# Swaps in an antibody Fv against S-adenosylmethionine tRNA ribosyltransferase

The target is bacterial S-adenosylmethionine tRNA ribosyltransferase.

Target sequence: MDGGARLEQAIGELLDLRRPGTTICPSEAARRVDPAEWRELMPAARAAAGRLAAAGQVEVTQGGVVVDVATARGPVRIRRPEG

Starting Fv, numbered sequentially along each chain: VH: EVQLVESGGGLVQPGGSLRLSCAASGFTFSNYAMNWVRQAPGKGLEWVGEIGTKSYGSTTHYAESVKGRFTISRDDSKNSLYLQMNSLKTEDTAVYYCARYTEEYSGGWSSGPVFDPWGQGTTVTVSS VL: DIVMTQTPLSLSVTPGQPASISCKSSQSSGLNGIILSVNWVLQKPGQSPQRLIYEIDIRASGVPDRFSGSGSGTDFTLKISRVEAEDVGVYYCMQDGKSVTFGQGTKLEIK

Modelled complex:
């Protein structure tokens, strides 16, 4: 499984272990994939969140507001869309 | 300034009921999940429960020790969080804190959820 | 529920000396025992709890760099490189998953 697919899988797994309505940081997925070098995975983790958002599987937010991760500046959070 | 102020604590007999309030100010209350955490005299912190935002259906989650007896609610028009406590037991004696579930930013790449702020607490004593 | 177990429950430290607090999670998390949302909270005497460290090892805003967090799997550690008088209080680890659970707390006192 390539690195991008591994990060997408990690995002899904982490969200499945959370209470509905709570969020994760892309860094949590990066740490799950490579705890020693997670910072180097951050651009890929943000990109993975973007692909999942484009597929309608997650929302990327800043301050609770849905944003496009490609144009957002600074840290983002990832959540499931409201059901 | 962001503030949370709890009220409604007091003395109550076992089997009784009590309703706590938490008044929020200085932030957009409706955007945040809210939590209750308690601390028995001389003991550590124990999570009581959480209520999510209206956009997620105001979904509640409870610690097993209070499930079925306590109910968390919110009124976004009044910036208020509530804890209805029924069938109270002596082990429910504690200081009850409300806390906002928010994001902390101190790294360039990451943010994480924290409880911030916490209120000053209100004391509930359950005793015959 | 995931149980967070802290050791020691009490520390008495000479000013300027290091301190270390351990927090172990139970293995019921479903992520092969990995808890990625471990936080540390400080309650100073007579005060409400306050945030200290989030996401295992990231200091909250305003926290001095003498505080550091580390850990992986089920084992997590808070370290203070040089304890100062203002550091007295009770330190709690906590996890944030399907429910929220705190460790029992570690009381730090100055010797």
């Amino acid at each position: 499984m390539d690195g991008g697919a591994r990060l997408e899988q990690a995002i899904g797994e982490l969200l499945d272990l959370r209470r509905p309505g709570t969020t994760i940081c892309p860094s949590e997925a990066a740490r799950r994939v490579d705890p020693a070098e997670w910072r180097e995975l951050m651009p890929a983790a943000r990109a993975a969140a973007g692909r999942l958002a484009a597929a309608g599987q997650v929302e990327v937010t800043q301050g609770g507001v849905v944003v496009d991760v490609a144009t957002a500046r600074g840290p983002v959070r990832i959540r499931r869309p409201e059901g | 300034e962001v503030q949370l102020v709890e009220s409604g604590g007091g003395l109550v007999q076992p089997g009784g009921s009590l309703r706590l309030s938490c008044a929020a100010s200085g932030f957009t209350f409706s955007n945040y999940a809210m939590n209750w955490v308690r601390q028995a005299p001389g003991k550590g912190l124990e999570w009581v429960g959480e209520i999510g935002t209206k956009s997620y259906g105001s979904t509640t989650h409870y610690a097993e020790s209070v499930k079925g007896r306590f109910t968390i609610s919110r009124d976004d028009s009044k910036n208020s969080l509530y804890l209805q406590m029924n069938s109270l037991k002596t082990e429910d004696t504690a200081v009850y804190y409300c806390a906002r579930y928010t994001e902390e930013y101190s790294g360039g790449w990451s943010s994480g959820p924290v409880f911030d702020p916490w209120g000053q607490g209100t004391t509930v004593t359950v005793s015959s | 529920d995931i149980v967070m177990t802290q050791t020691p429950l009490s520390l008495s430290v000479t000013p300027g000396q290091p301190a270390s607090i351990s927090c172990k999670s139970s293995q019921s998390s479903g992520l092969n025992g990995i808890i990625l949302s471990v936080n540390w909270v400080l309650q100073k005497p007579g005060q409400s709890p306050q945030r200290l460290i989030y996401e295992i090892d990231i200091r909250a805003s305003g926290v001095p760099d003498r505080f550091s967090g580390s850990g992986s799997g089920t084992d997590f550690t808070l370290k203070i490189s040089r304890v100062e008088a203002e550091d007295v209080g009770v330190y709690y680890c906590m996890q944030d998953g399907k429910s929220v659970t705190f460790g029992q707390g570690t009381k730090l006192e100055i010797k």

Every structure and binding outcome here comes from computation, and none from experiment.

## Candidate 1: H:P113L

If H:P113L is introduced, the predicted verdict for binding is improvement. (H: and L: mark the binder's heavy and light chains; unprefixed residues belong to the target.) Proline and leucine at this CDR-H3 position both rest against R77, but now H:S111 gains a hydrogen bond to that arginine and L:I34 meets R32. I suspect that releasing proline's backbone constraint lets the loop settle better. This becomes the working design.

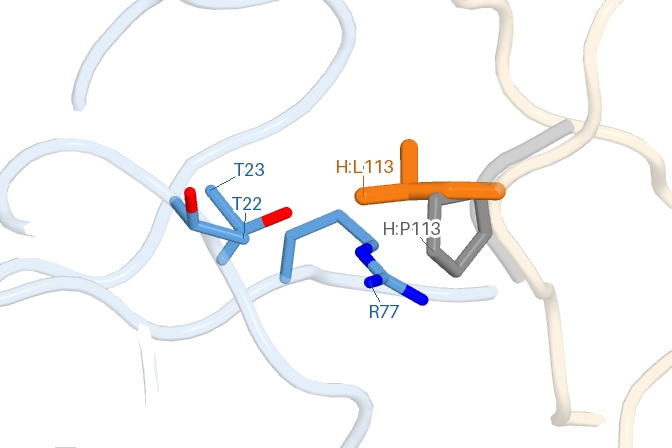
H:P113L beside T22, T23 and R77, with the old side chain gray, the new one orange and target residues blue. The close-ups each come from a single predicted structure, whose polar contacts are dashed; the description keeps to bonds found in a majority of the models.

## Candidate 2: L:L31I and L:G97D

Following L:L31I and L:G97D, predicted affinity falls far below that of the working design. L:I31 only grazes L17, and L:D97 keeps the glycine's backbone bonds to R19. However, L:K98 loses its backbone pairing with L17, and hydrogen bonds from H:Y56 to P81 and H:S111 to R77 disappear. CDR-L3 may need glycine's flexibility, though I can't separate the swaps. Neither is kept.

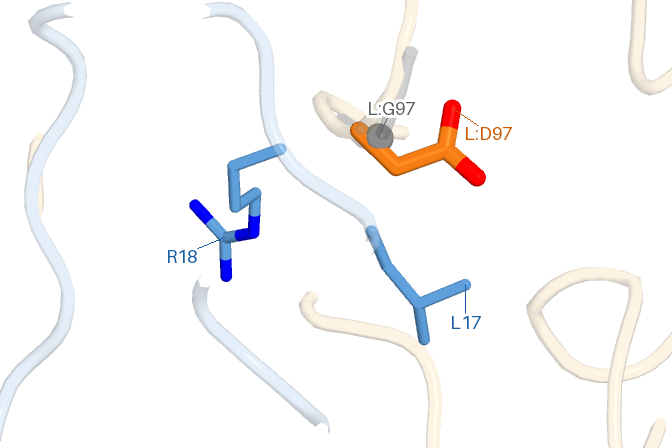
L:G97D with target residues L17 and R18.

## Candidate 3: H:Y56N, L:S29R and L:S37E

In a word, the prediction for H:Y56N, L:S29R and L:S37E is worse. In CDR-H2, H:Y56 lies across G21, R79, P81 and E82 and hydrogen-bonds to the backbone from R80 to E82; asparagine merely brushes G21. L:E37 gains a salt bridge to R18 but sits near the like charge of E28, while position L:29 makes no lasting contact either way. Both the missing ring and the repulsion could contribute, and the swaps are dropped.

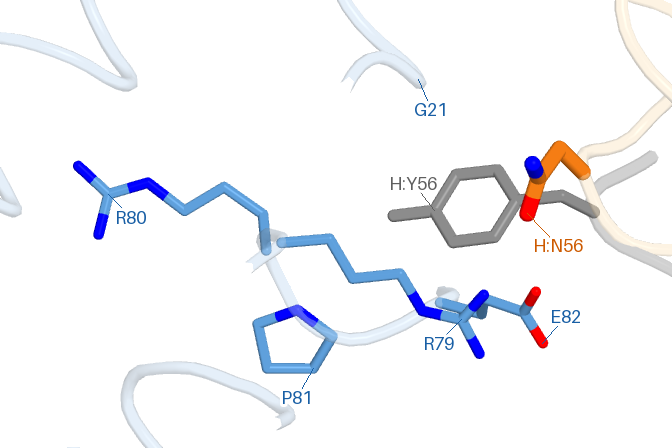
H:Y56N with target residues G21 and R79 through E82.

## Candidate 4: H:L113P and L:N32G

With H:L113P and L:N32G introduced, the computed verdict is severe impairment. The restored proline still touches R77, but the hydrogen bond that H:S111 gained in candidate 1 goes away. L:G32 also gives up a faint contact with R32. The reversal fits the earlier preference for leucine, although the glycine may add to the cost. The working design stands.

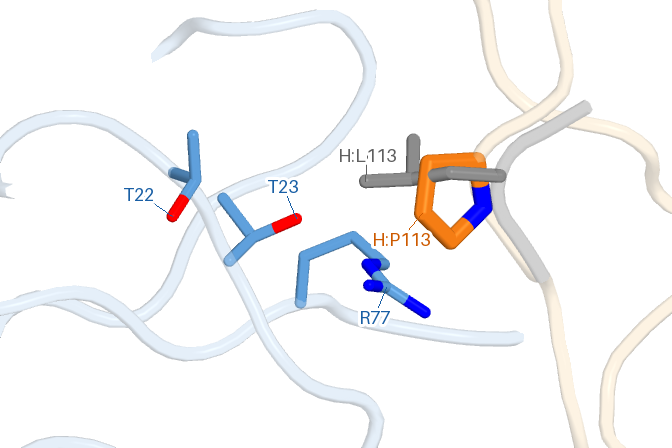
H:L113P with target residues T22, T23 and R77.

## Candidate 5: H:W109E, H:L113F and L:L31D

Modelled affinity after H:W109E, H:L113F and L:L31D drops sharply against the working design. Position H:109 trades tryptophan's contacts with R46 and G74 for one with M42. H:F113 stays against R77, and L:31 has no stable partner before or after. Elsewhere, hydrogen bonds to R79 and R18 appear while one to P81 is lost. These mixed changes don't explain so large a fall, and nothing carries forward.

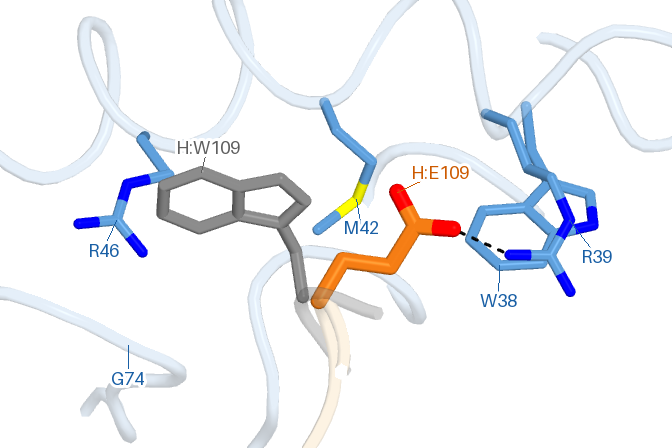
H:W109E with target residues W38, R39, M42, R46 and G74.

## Candidate 6: H:T102V, H:W109E and L:V100I

My one-word summary of the prediction for H:T102V, H:W109E and L:V100I is better. In CDR-L3, L:I100 settles against R19, which the shorter valine hardly reaches. Position H:102 remains out of steady contact, and H:E109 only skims C25, R39, M42 and P75. H:Y56 exchanges its hydrogen bond to P81 for one to R79, and H:L113 eases off R77.

Covering the aliphatic stem of R19 plausibly helps, but no swap is isolated. Since candidate 5 also contains H:W109E, that swap evidently doesn't decide the outcome alone. All three enter the working design.

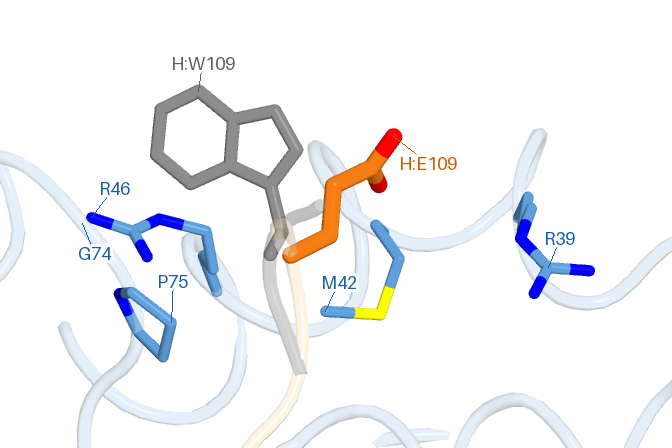
H:W109E with target residues R39, M42, R46, G74 and P75.

## Candidate 7: L:L31N

If L:L31N goes in, the expected verdict for binding is essentially no change. The leucine's backbone hydrogen-bonds to R32 in the working design, whereas asparagine holds no consistent contact. That bond is absent from earlier models too, so I read it as marginal. Leucine stays.

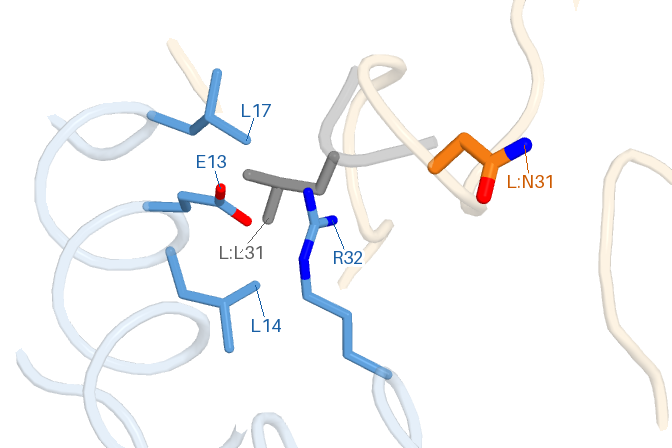
L:L31N with target residues E13, L14, L17 and R32.

## Candidate 8: H:Y56E

Predicted affinity following H:Y56E decreases greatly relative to the working design. Tyrosine covers G21, R79 and E82 and hydrogen-bonds to R79 and the R80 backbone; glutamate scarcely reaches G21 and E82. This single swap argues that the broad ring and its hydroxyl matter, and an acid near E82 may be a further liability. Tyrosine is retained.

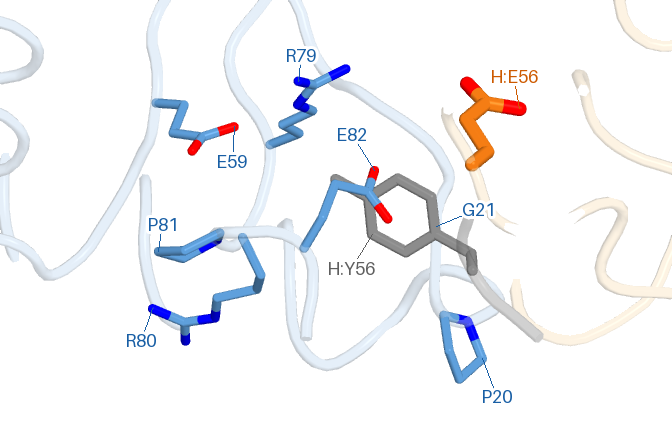
H:Y56E with target residues P20, G21, E59 and R79 through E82.

## Candidate 9: L:I58N and L:S99T

Summed up in a word, L:I58N with L:S99T is computed to be better. Locally little happens: L:58 has no steady contact as either residue, and L:T99 grazes R19 just as serine does. The gains are in the heavy chain, where H:Y56 adds packing against P20 and P81 and H:E103 hydrogen-bonds to T23. The Fv may be seated a little differently, but the swapped residues' own contacts don't explain the result. Both join the working design.

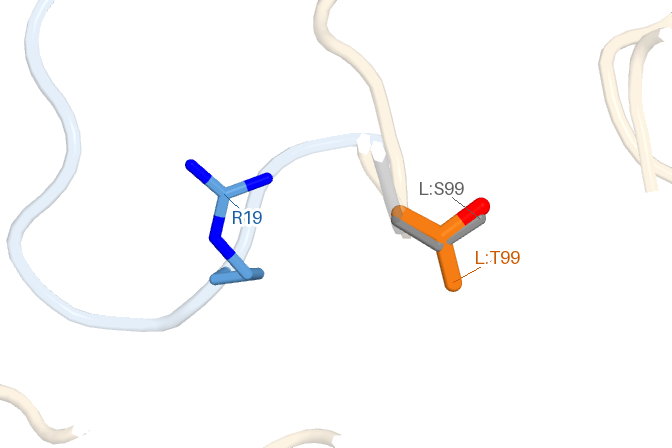
L:S99T with target residue R19.

## Candidate 10: H:E109A, H:S110T and L:D57P

Introduce H:E109A, H:S110T and L:D57P, and the predicted verdict is impairment. By now H:E109 lies against W38 and forms a salt bridge with R39, and alanine leaves only glancing contacts. L:P57 likewise removes the aspartate's salt bridge to R31. H:T110 packs against C25, S27 and W38 but lacks serine's hydrogen bond to S27. The added packing seems not to repay the lost polar pairings, and the set is discarded.

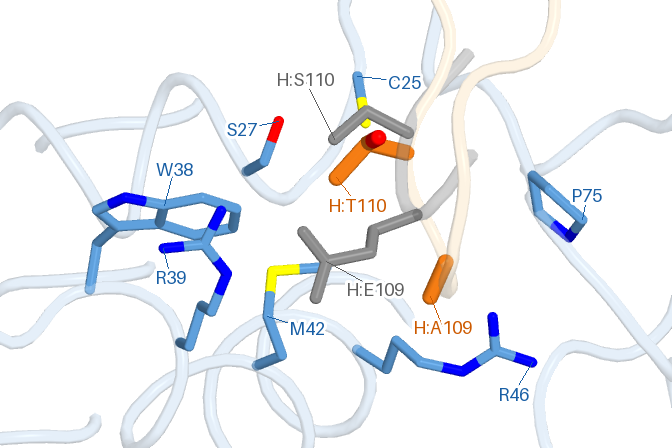
H:S110T and H:E109A with target residues C25, S27, W38, R39, M42, R46 and P75.

## Candidate 11: H:T59I, L:L36N and L:K98M

Against the working design, computed affinity decreases after H:T59I, L:L36N and L:K98M. Each adds packing: H:I59 with P20, L:N36 with E28, and L:M98 with R18 and R19. Methionine pairs with the L17 backbone but loses lysine's hydrogen bond to the D16 backbone. Meanwhile, the heavy-chain contacts gained in candidate 9 vanish, which may outweigh the additions. None of these swaps is adopted.

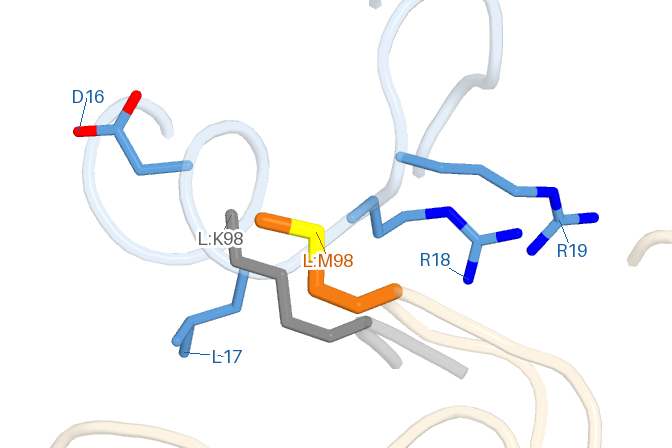
L:K98M with target residues D16 through R19.

## Candidate 12: H:S111E

For H:S111E, the word on predicted binding is worse, by a wide margin. Serine tucks against R77 and hydrogen-bonds to both that residue and the V76 backbone. Glutamate only rests on P75, and the loop also loses contacts with T23, Q62 and G63. An acid beside arginine sounds attractive, but this spot probably has room only for a short side chain. Serine remains.

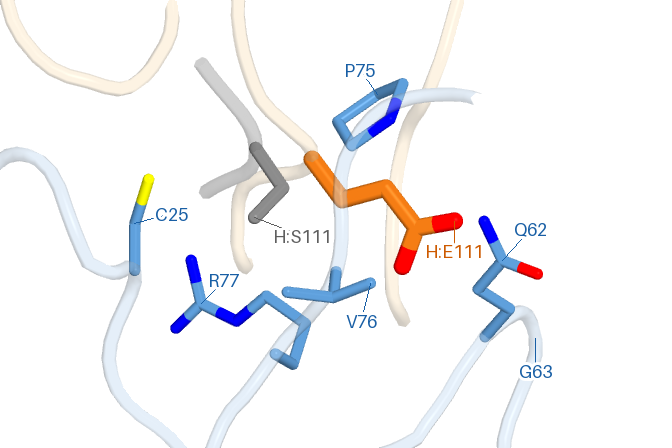
H:S111E with target residues C25, Q62, G63 and P75 through R77.

## Candidate 13: H:L113F

If H:L113F is introduced alone, the modelled verdict is impairment. Leucine lightly touches T22, T23 and R77, while phenylalanine presses more firmly on R77. H:Y101 gains a hydrogen bond to R18, but H:E103 loses its bond to T23 and CDR-H2 loses some packing on P81 and E82. I infer that the bulkier ring displaces its neighbours, so the working design keeps leucine.

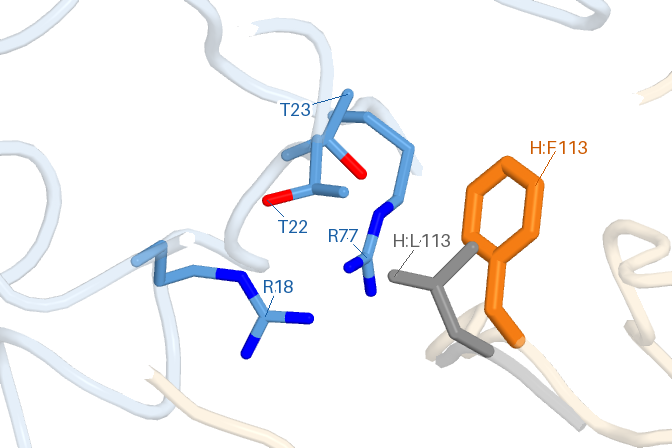
H:L113F with target residues R18, T22, T23 and R77.

## Candidate 14: L:I56N

Expected affinity following L:I56N is maintained at about the working design's level. Either side chain leans on R31, suggesting that this CDR-L2 contact needn't be hydrophobic. L:E55 gains a hydrogen bond to S27 as L:I34 comes away from R32. With no clear gain, isoleucine stays.

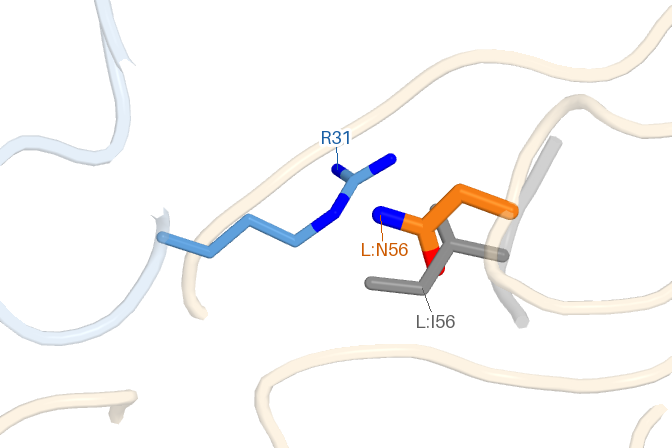
L:I56N with target residue R31.

## Candidate 15: H:Y105P

If I had to give the prediction for H:Y105P one word, it would be worse. Tyrosine spans Q62, G63, P75 and R77 and hydrogen-bonds to the G63 backbone; proline keeps none of this. Hydrogen bonds from H:E103 to T23, H:S110 to S27 and H:S111 to V76 also go, so proline may distort CDR-H3 more widely. The swap is not kept.

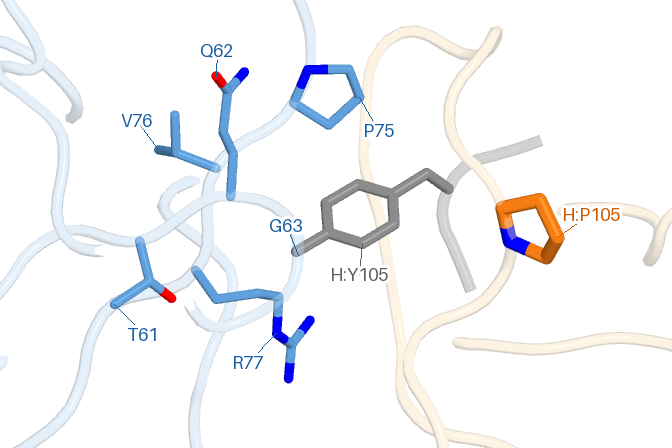
H:Y105P with target residues T61 through G63 and P75 through R77.

## The final design and what the target favors

Candidate 9 is the best overall, carrying H:T102V, H:W109E, H:P113L, L:I58N, L:S99T and L:V100I. It is predicted to bind far better than the start, with a confidently modelled interface.

Final sequence: VH: EVQLVESGGGLVQPGGSLRLSCAASGFTFSNYAMNWVRQAPGKGLEWVGEIGTKSYGSTTHYAESVKGRFTISRDDSKNSLYLQMNSLKTEDTAVYYCARYVEEYSGGESSGLVFDPWGQGTTVTVSS VL: DIVMTQTPLSLSVTPGQPASISCKSSQSSGLNGIILSVNWVLQKPGQSPQRLIYEIDNRASGVPDRFSGSGSGTDFTLKISRVEAEDVGVYYCMQDGKTITFGQGTKLEIK

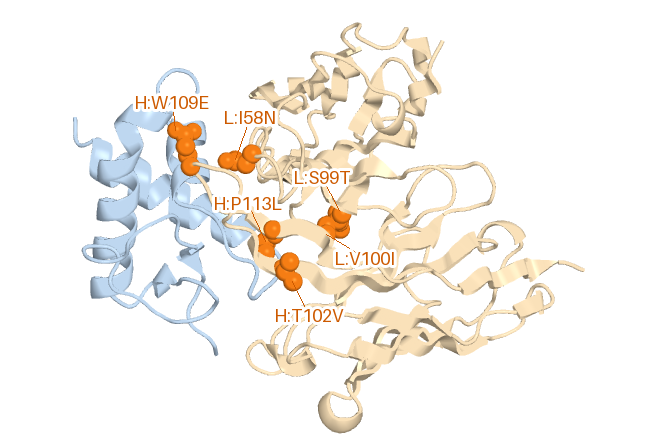
The whole final complex, with the target pale blue, the binder pale orange and side chains that differ from the start as orange spheres.

The predictions favor a binder that meets this arginine-rich surface with well-placed acids: H:E50 at R19, L:D96 at R18 and R19, L:D57 at R31, and H:E109 at R39. L:G97 and L:K98 add hydrogen bonds along the D16 to R19 stretch, and aliphatic L:I100 covers R19. These assignments rest on contacts and grouped swaps.

Single swaps give firmer support for tyrosine at H:56 against P20, G21 and the target's C-terminal tail, tyrosine at H:105 between G63 and P75, and a small hydrogen-bonding serine at H:111 beside V76 and R77. At H:113, leucine is favored over both proline and phenylalanine, while L:31 and L:56 tolerate asparagine.

The models argue against glutamate at H:56 or H:111, even with arginines nearby, and against proline at H:105. They also disfavor extra packing that comes at the expense of existing salt bridges or the hydrogen bonds of CDR-H3.